Scientist: The target is the Hpt domain-containing protein from Succinimonas amylolytica: MITVQKLNYFGADVSSGLRRCSGMADFYLEMVTKVLDDTPRFDELEQAVKEGRLHEAFEIAHSLKGVYANLSLEPVLAPISRITEMLRREEPGDYDTLIQEIREKHAELCALARED

The starting nanobody, numbered sequentially along its chain, is: QVQLVESGGGLVQAGGSLRLSCAASGRTFSLFLDGWFRQAPGKEREFVAAILGSSGSTYYADSVKGRFTISRDNAKNTVYLQMNSLKPEDTAVYYCAAITGFENVSLLGEGFAYWGQGTQVTVSS

This is the structural model for those sequences.
Amino acid sequence: MITVQKLNYFGADVSSGLRRCSGMADFYLEMVTKVLDDTPRFDELEQAVKEGRLHEAFEIAHSLKGVYANLSLEPVLAPISRITEMLRREEPGDYDTLIQEIREKHAELCALARED
Amino acid sequence: QVQLVESGGGLVQAGGSLRLSCAASGRTFSLFLDGWFRQAPGKEREFVAAILGSSGSTYYADSVKGRFTISRDNAKNTVYLQMNSLKPEDTAVYYCAAITGFENVSLLGEGFAYWGQGTQVTVSS
Repeated sequence: MITVQKLNYFGADVSSGLRRCSGMADFYLEMVTKVLDDTPRFDELEQAVKEGRLHEAFEIAHSLKGVYANLSLEPVLAPISRITEMLRREEPGDYDTLIQEIREKHAELCALARED
Repeated sequence: QVQLVESGGGLVQAGGSLRLSCAASGRTFSLFLDGWFRQAPGKEREFVAAILGSSGSTYYADSVKGRFTISRDNAKNTVYLQMNSLKPEDTAVYYCAAITGFENVSLLGEGFAYWGQGTQVTVSS
């Protein structure tokens, strides 16, 4: 299960996340627990990019950015923010590398949740 | 598109009880998080209580914990705040609010959350 200690180890800015949750750790941790199920959202992002649907991809990435920023999950938020900015500008670039970084950091969080 | 309407406010003596209701309309309304906030004269609006739609988990500000209970009736699309052991410090306008969508996770009341017009609660000593 996700704990404040595990989130600190992961590199989340827990103090900011708790502040947005009025200091209520149980609410914050439940919200973080919900994002553990985000793999389908990363699949949607990847598919939109692969099919050249860059505006749709931007909307997905921007929505993810809002979620992870509110929870201060910095290690996942960082690559999400980079891909969001690239998609906003429709820049050529290696979207696949950023999506893989998102998945890897998210998987690290999921692995911590499974630990005792 | 979502409308929230509070009811149940009024004047009550210290130690008394009131039950606030928040009826929601709008069939596309997200059930992500429903909450109560309050604002006393000359003070900033503050969080009171919230209920998470999917799990029914409840959250309370320290100032009301043990005295107030939030609940939800999904059949009536209504959220309640049972307020017991009321104190003069509980005097405020009470607002119900809803946080929709996962990207709107905040108990500070920021952003485009839907809000009711408020109901006055006055607790006399």

Colleague: Every structure and change in binding here is computed rather than measured.

Scientist: In the binder's CDR3, S106 only grazes target R20. Would S106G strengthen the grip?

Colleague: No, it is predicted to weaken it, so serine stays. No reliable pose emerges, which leaves the cause unclear.

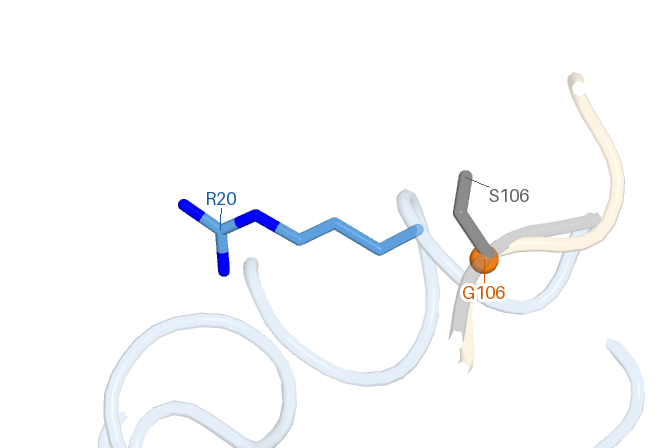
Binder S106G beside target R20, with the old side chain gray, the new one orange and the target blue. Dashes in these pictures mark polar contacts in a single prediction; the text follows the consensus of the predictions, so the two can differ.

Scientist: Also in CDR3, F102 rests against target K34, V35 and V67, while binder N104 brushes target N70. Does F102G with N104D give better affinity?

Colleague: No, far poorer predicted affinity, with no dependable pose. Removing the ring probably empties a hydrophobic patch, though either mutation could contribute.

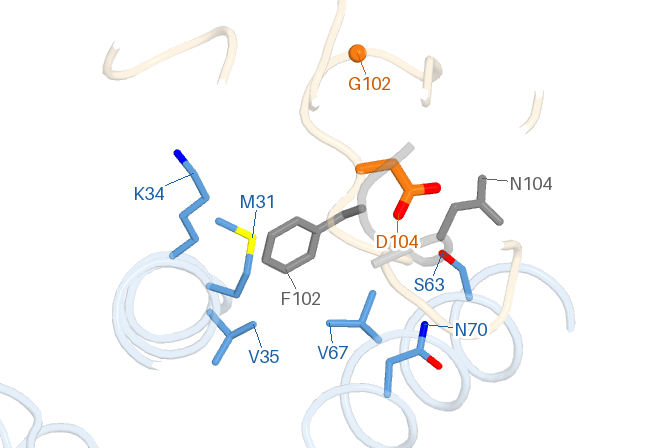
Binder F102G and N104D laid onto the earlier pose, with target M31, K34, V35, S63, V67 and N70.

Scientist: Binder N104 has that faint contact with target N70, and G111, also in CDR3, has no lasting contact. Does N104H with G111S make it bind better?

Colleague: Yes, predicted binding goes up, making this the running best. The new residues touch no more than the old ones. Elsewhere, binder V105 gains target L71 and binder F32 loses target M31. The loop may settle differently, but neither mutation can be credited alone.

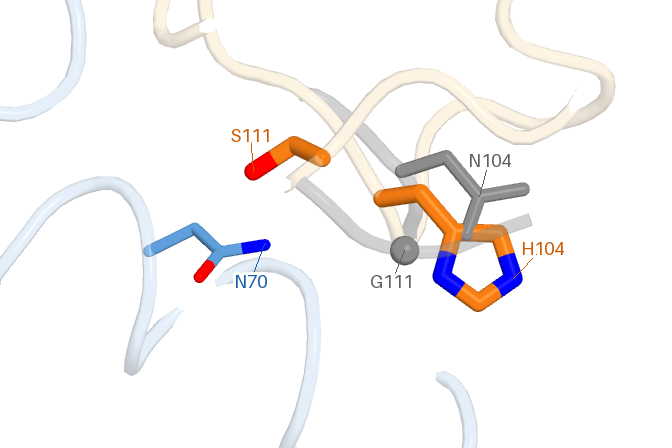
Binder N104H and G111S, with target N70.

Scientist: In CDR2, G53 has no steady contact and S57 skims target E30. Is the G53W and S57K variant stronger or weaker than the running best?

Colleague: Neither; modelled binding is about equivalent, and the pair is dropped. Binder K57 forms a salt bridge with target E30 to no evident benefit, and the tryptophan finds no lasting partner.

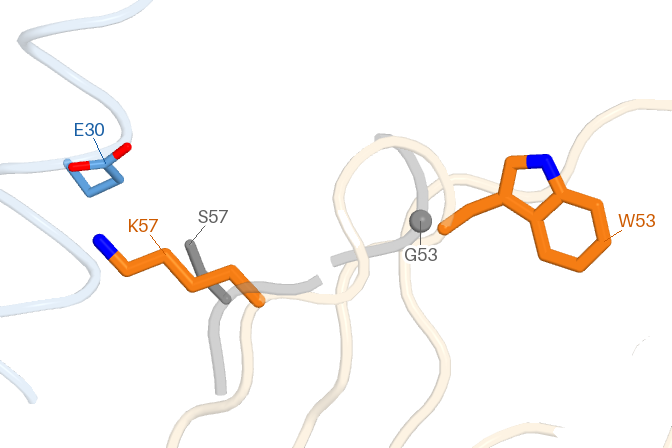
Binder S57K and G53W, with target E30.

Scientist: L52 in CDR2 leans on target M31, and binder F102 now covers target M31, K34, V35 and V67. Would L52V with F102T tighten the grip?

Colleague: No, the predicted grip is far weaker, and the binder cannot be placed reliably. Both side chains shrink, probably leaving the hydrophobic surface around target M31 poorly covered.

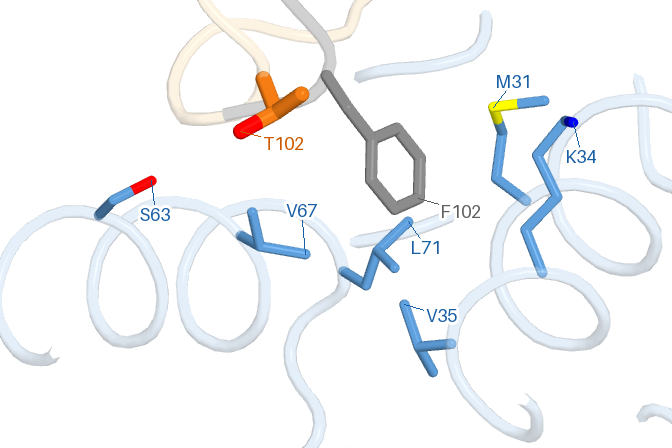
Binder F102T, with target M31, K34, V35, S63, V67 and L71.

Scientist: Does F102Y alone, keeping a ring where the binder meets that patch, improve affinity?

Colleague: No, computed affinity is poorer. Of the patch, tyrosine retains only target V67, although binder F32, L52 and S106 pick up target M31, E30 and R20, respectively. The added hydroxyl probably fits badly on this largely nonpolar surface.

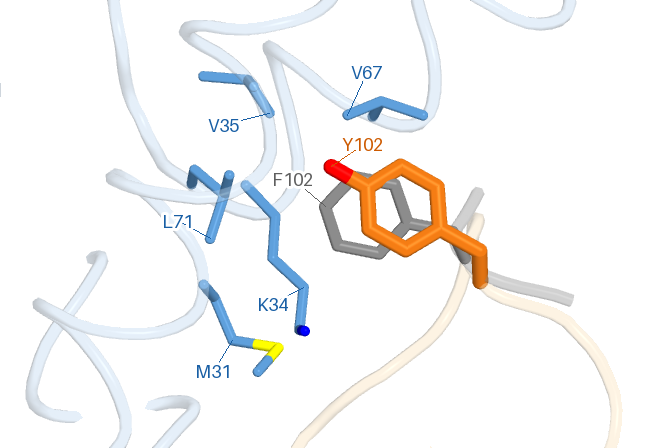
Binder F102Y, with target M31, K34, V35, V67 and L71.

Scientist: In CDR3, E103 touches target S63 and makes a backbone hydrogen bond to target N70, while binder L108 lies against target R20. Does E103D with L108I improve binding?

Colleague: No, it is predicted to bind worse. Aspartate keeps target S63 but loses the bond, while isoleucine keeps its packing and adds a backbone bond with target R20. The shorter acid may shift the loop, though the two effects cannot be separated.

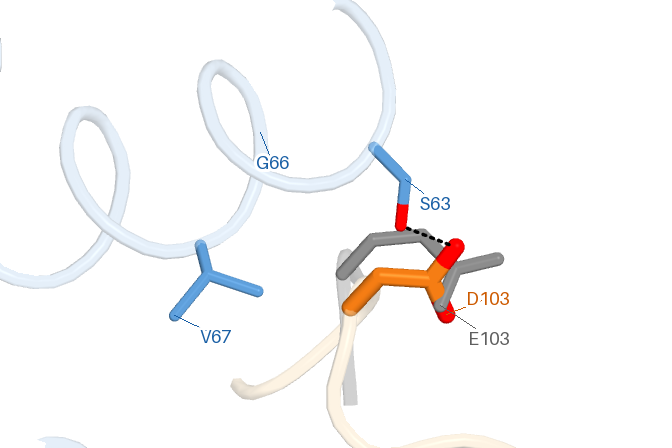
Binder E103D, with target S63, G66 and V67.

Scientist: L107 in CDR3 nestles against target C21, M24 and F27, with backbone bonds to target R20 and S22. Binder F102 covers its usual patch. Is the F102I and L107I variant stronger or weaker?

Colleague: Far weaker in the prediction, without a trustworthy pose. Both positions remain hydrophobic, so shape probably matters at one or both: isoleucine branches close to the backbone and has no flat ring.

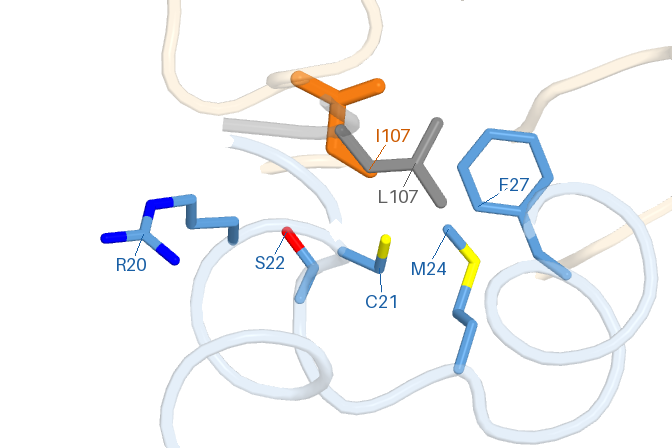
Binder L107I, with target R20, C21, S22, M24 and F27.

Scientist: Y59 in CDR2 lies on target D26 and F27, and binder S106 now hydrogen-bonds to the backbone of target R20. Would Y59R with S106Y strengthen the hold?

Colleague: No, the modelled hold is far weaker, and no clear pose appears. Lost aromatic packing at binder position 59 or crowding at 106 could be responsible.

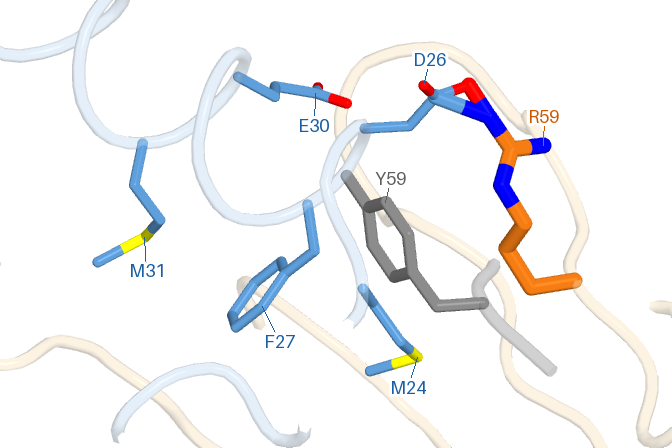
Binder Y59R, with target M24, D26, F27, E30 and M31.

Scientist: With binder S106 bonded to target R20, does S106G give better affinity than the running best has now?

Colleague: Yes, far better predicted affinity, and it is carried forward. Glycine only brushes target R20 and F27, so contacts do not explain the gain. The same mutation hurt before N104H and G111S arrived, suggesting that its backbone freedom helps only in the altered loop.

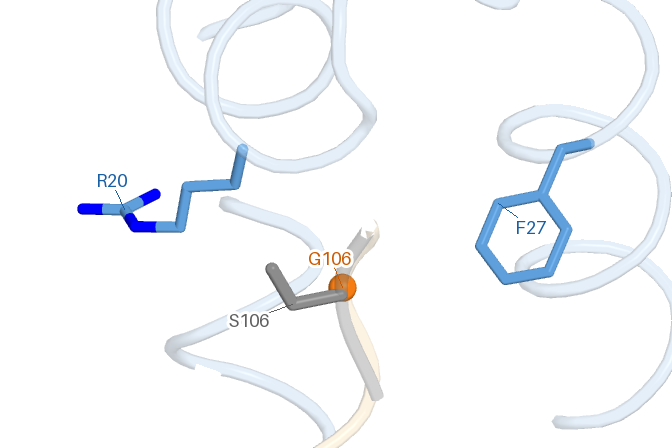
Binder S106G, with target R20 and F27.

Scientist: Binder Y59 now hydrogen-bonds to target E30 as well as lying on target D26 and F27. Does Y59R alone make it bind better?

Colleague: No, computed binding falls sharply, and the pose is uncertain. This step isolates the tyrosine's importance. A flexible, charged arginine probably cannot replace the ring's packing, even with target acids nearby.

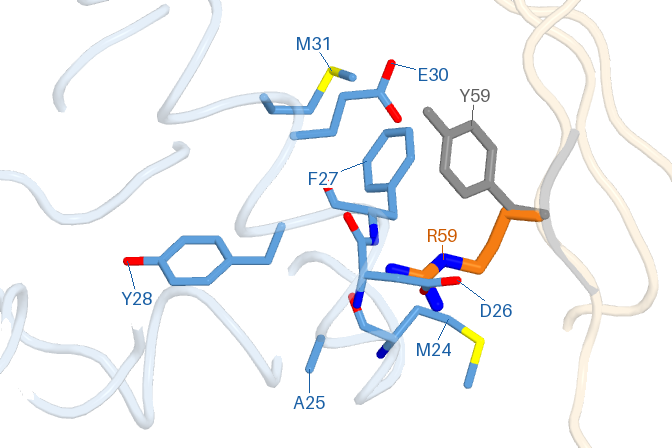
Binder Y59R laid onto the earlier pose, with target residues including D26, F27 and E30.

Scientist: L31 in CDR1 makes no sustained contact with the target. Is the L31I variant a stronger binder or a weaker one?

Colleague: A stronger one by prediction, and it becomes the running best. Isoleucine makes no sustained contact either, but binder E103 gains target G66 and binder L108 loses target R19. The effect is presumably indirect.

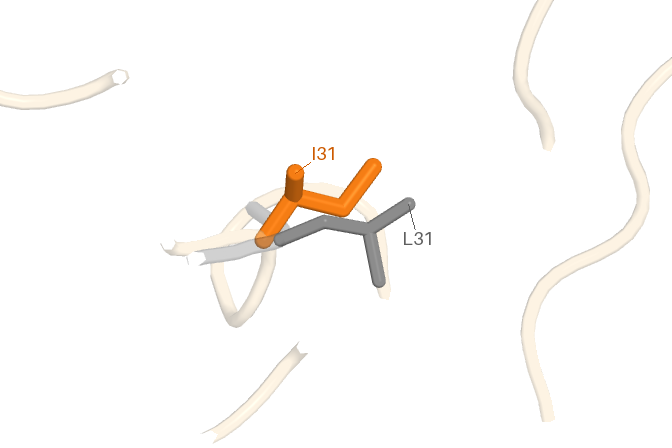
Binder L31I, with no target residue close enough to draw.

Scientist: L33 in CDR1 presses on target F27, and binder L108 on target R20. Would L33F with L108V strengthen the grip?

Colleague: No, the expected grip is far weaker. Both keep their partners and the new ring reaches target M31, but binder L52 loses that methionine and binder E103 loses target G66. The larger ring may displace its neighbours, though valine could share the blame.

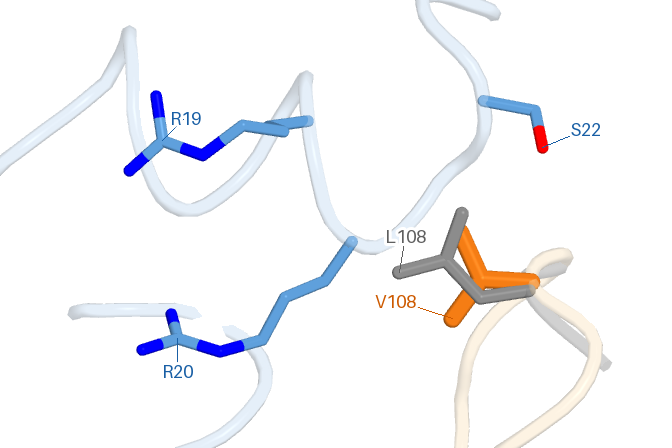
Binder L108V, with target R19, R20 and S22.

Scientist: Does L33F alone, at that contact with target F27, give better affinity?

Colleague: No, far poorer predicted affinity, so this mutation is harmful by itself. The ring still meets target F27, and binder S55 gains a hydrogen bond to target E30. Those contacts do not explain the loss; the space may simply suit leucine's size.

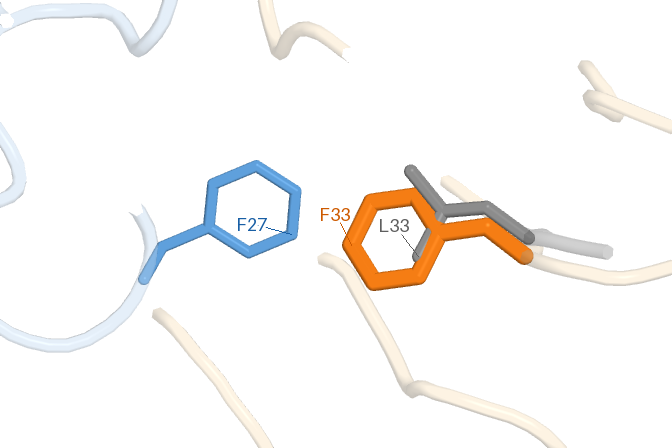
Binder L33F, with target F27.

Scientist: Binder E103 touches target S63 and G66 and has its backbone bond to target N70. Nearby in CDR3, V105 sits against target F27, M31 and L71. Does E103Y with V105I improve binding?

Colleague: No, modelled binding is much worse. Tyrosine hydrogen-bonds to target R41 and touches target S63 and V67, but the backbone bond disappears. Isoleucine keeps only target M31, which binder F102 loses. The added bulk probably disturbs a close fit.

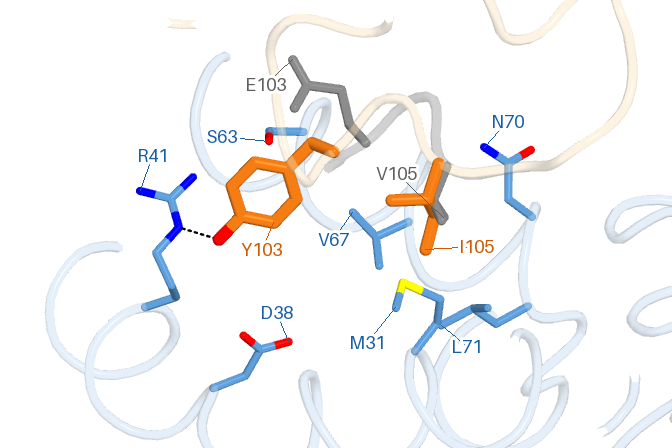
Binder E103Y and V105I, with target M31, D38, R41, S63, V67, N70 and L71.

Scientist: Binder G106 lightly touches target R20 and F27. Is the reversal, G106S, stronger or weaker than the running best?

Colleague: Far weaker, as computed, so glycine stays. Serine regains its bond to the backbone of target R20, and binder V105 gains a backbone bond to target N70. Those bonds apparently cannot make up for the conformation glycine may allow in this version of the loop.

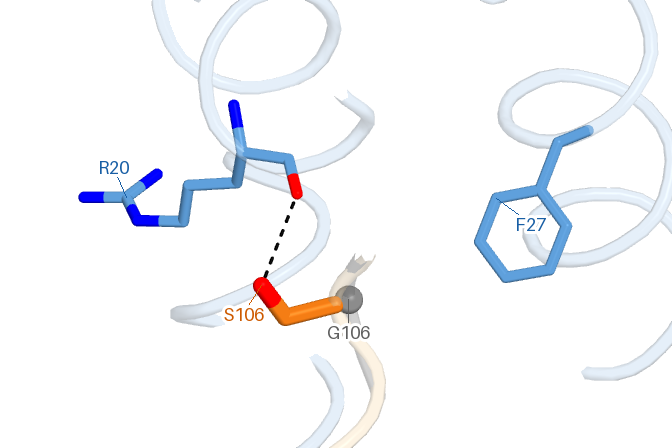
Binder G106S, with target R20 and F27.

Scientist: Binder S57 now hydrogen-bonds to target E30. Would S57K alone tighten the grip?

Colleague: No, predicted binding stays roughly where it was, and serine is retained. Lysine forms a salt bridge with target E30 while binder Y59 loses its bond to that residue, so one polar contact may just replace others.

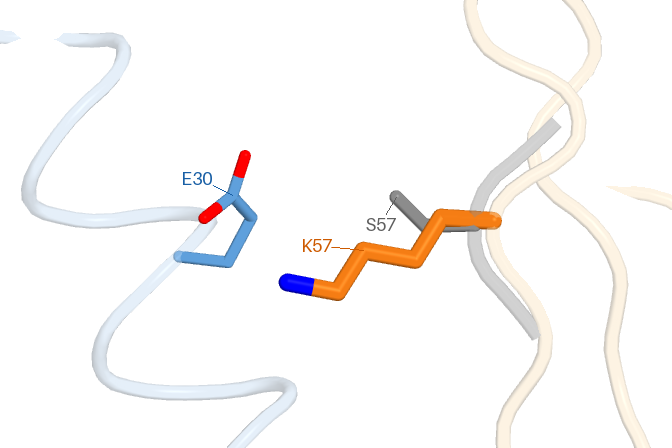
Binder S57K, with target E30.

Scientist: S55 in CDR2 grazes target E30, and G109 in CDR3 has no stable contact. Does S55G with G109P give better affinity?

Colleague: Yes, better predicted affinity, and both are kept. Neither new residue touches the target steadily. Proline may stiffen CDR3, or glycine may ease a turn in CDR2, but the contacts do not settle it.

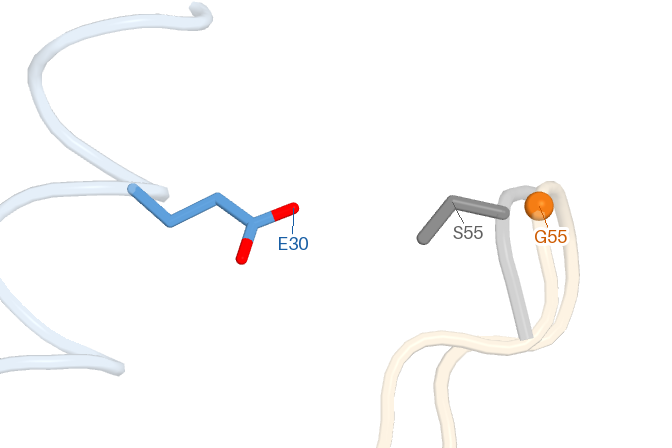
Binder S55G, with target E30.

Scientist: Which design is best overall?

Colleague: The one carrying L31I, S55G, N104H, S106G, G109P and G111S. It has a confidently modelled interface and is predicted to bind far better than the start. Its sequence is: QVQLVESGGGLVQAGGSLRLSCAASGRTFSIFLDGWFRQAPGKEREFVAAILGSGGSTYYADSVKGRFTISRDNAKNTVYLQMNSLKPEDTAVYYCAAITGFEHVGLLPESFAYWGQGTQVTVSS

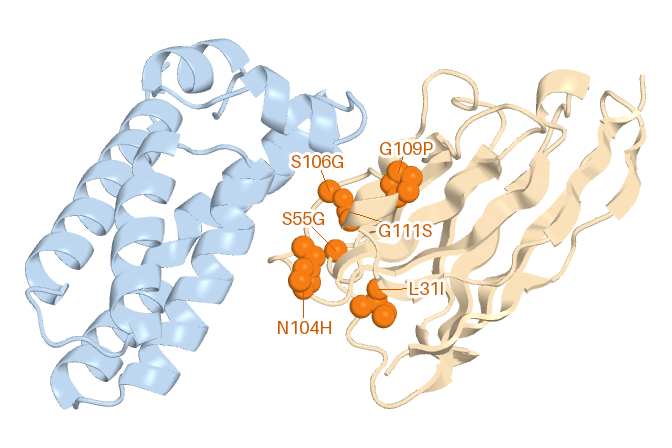
The final complex, with the target pale blue, the binder pale orange and side chains that differ from the start as orange spheres.

Scientist: What does this target want from a binder?

Colleague: The predictions favor closely fitted hydrophobic side chains against its helices. The clearest cases are binder F102 on target M31, K34, V35 and V67; binder Y59 on target D26 and F27, with a hydrogen bond to target E30; and binder L33 on target F27. They also favor keeping binder L52, V105, L107 and L108 for aliphatic packing, and binder E103 with its backbone bond to target N70, though these change only in paired steps.

They disfavor a hydroxyl on binder F102, a ring at binder position 33 and arginine at 59, and an added salt bridge to target E30 brings no clear gain. The predicted improvements come from positions with little direct contact, notably glycine at binder 106 once H104 and S111 are present. Overall, they favor preserving the packing residues and adjusting the loops around them.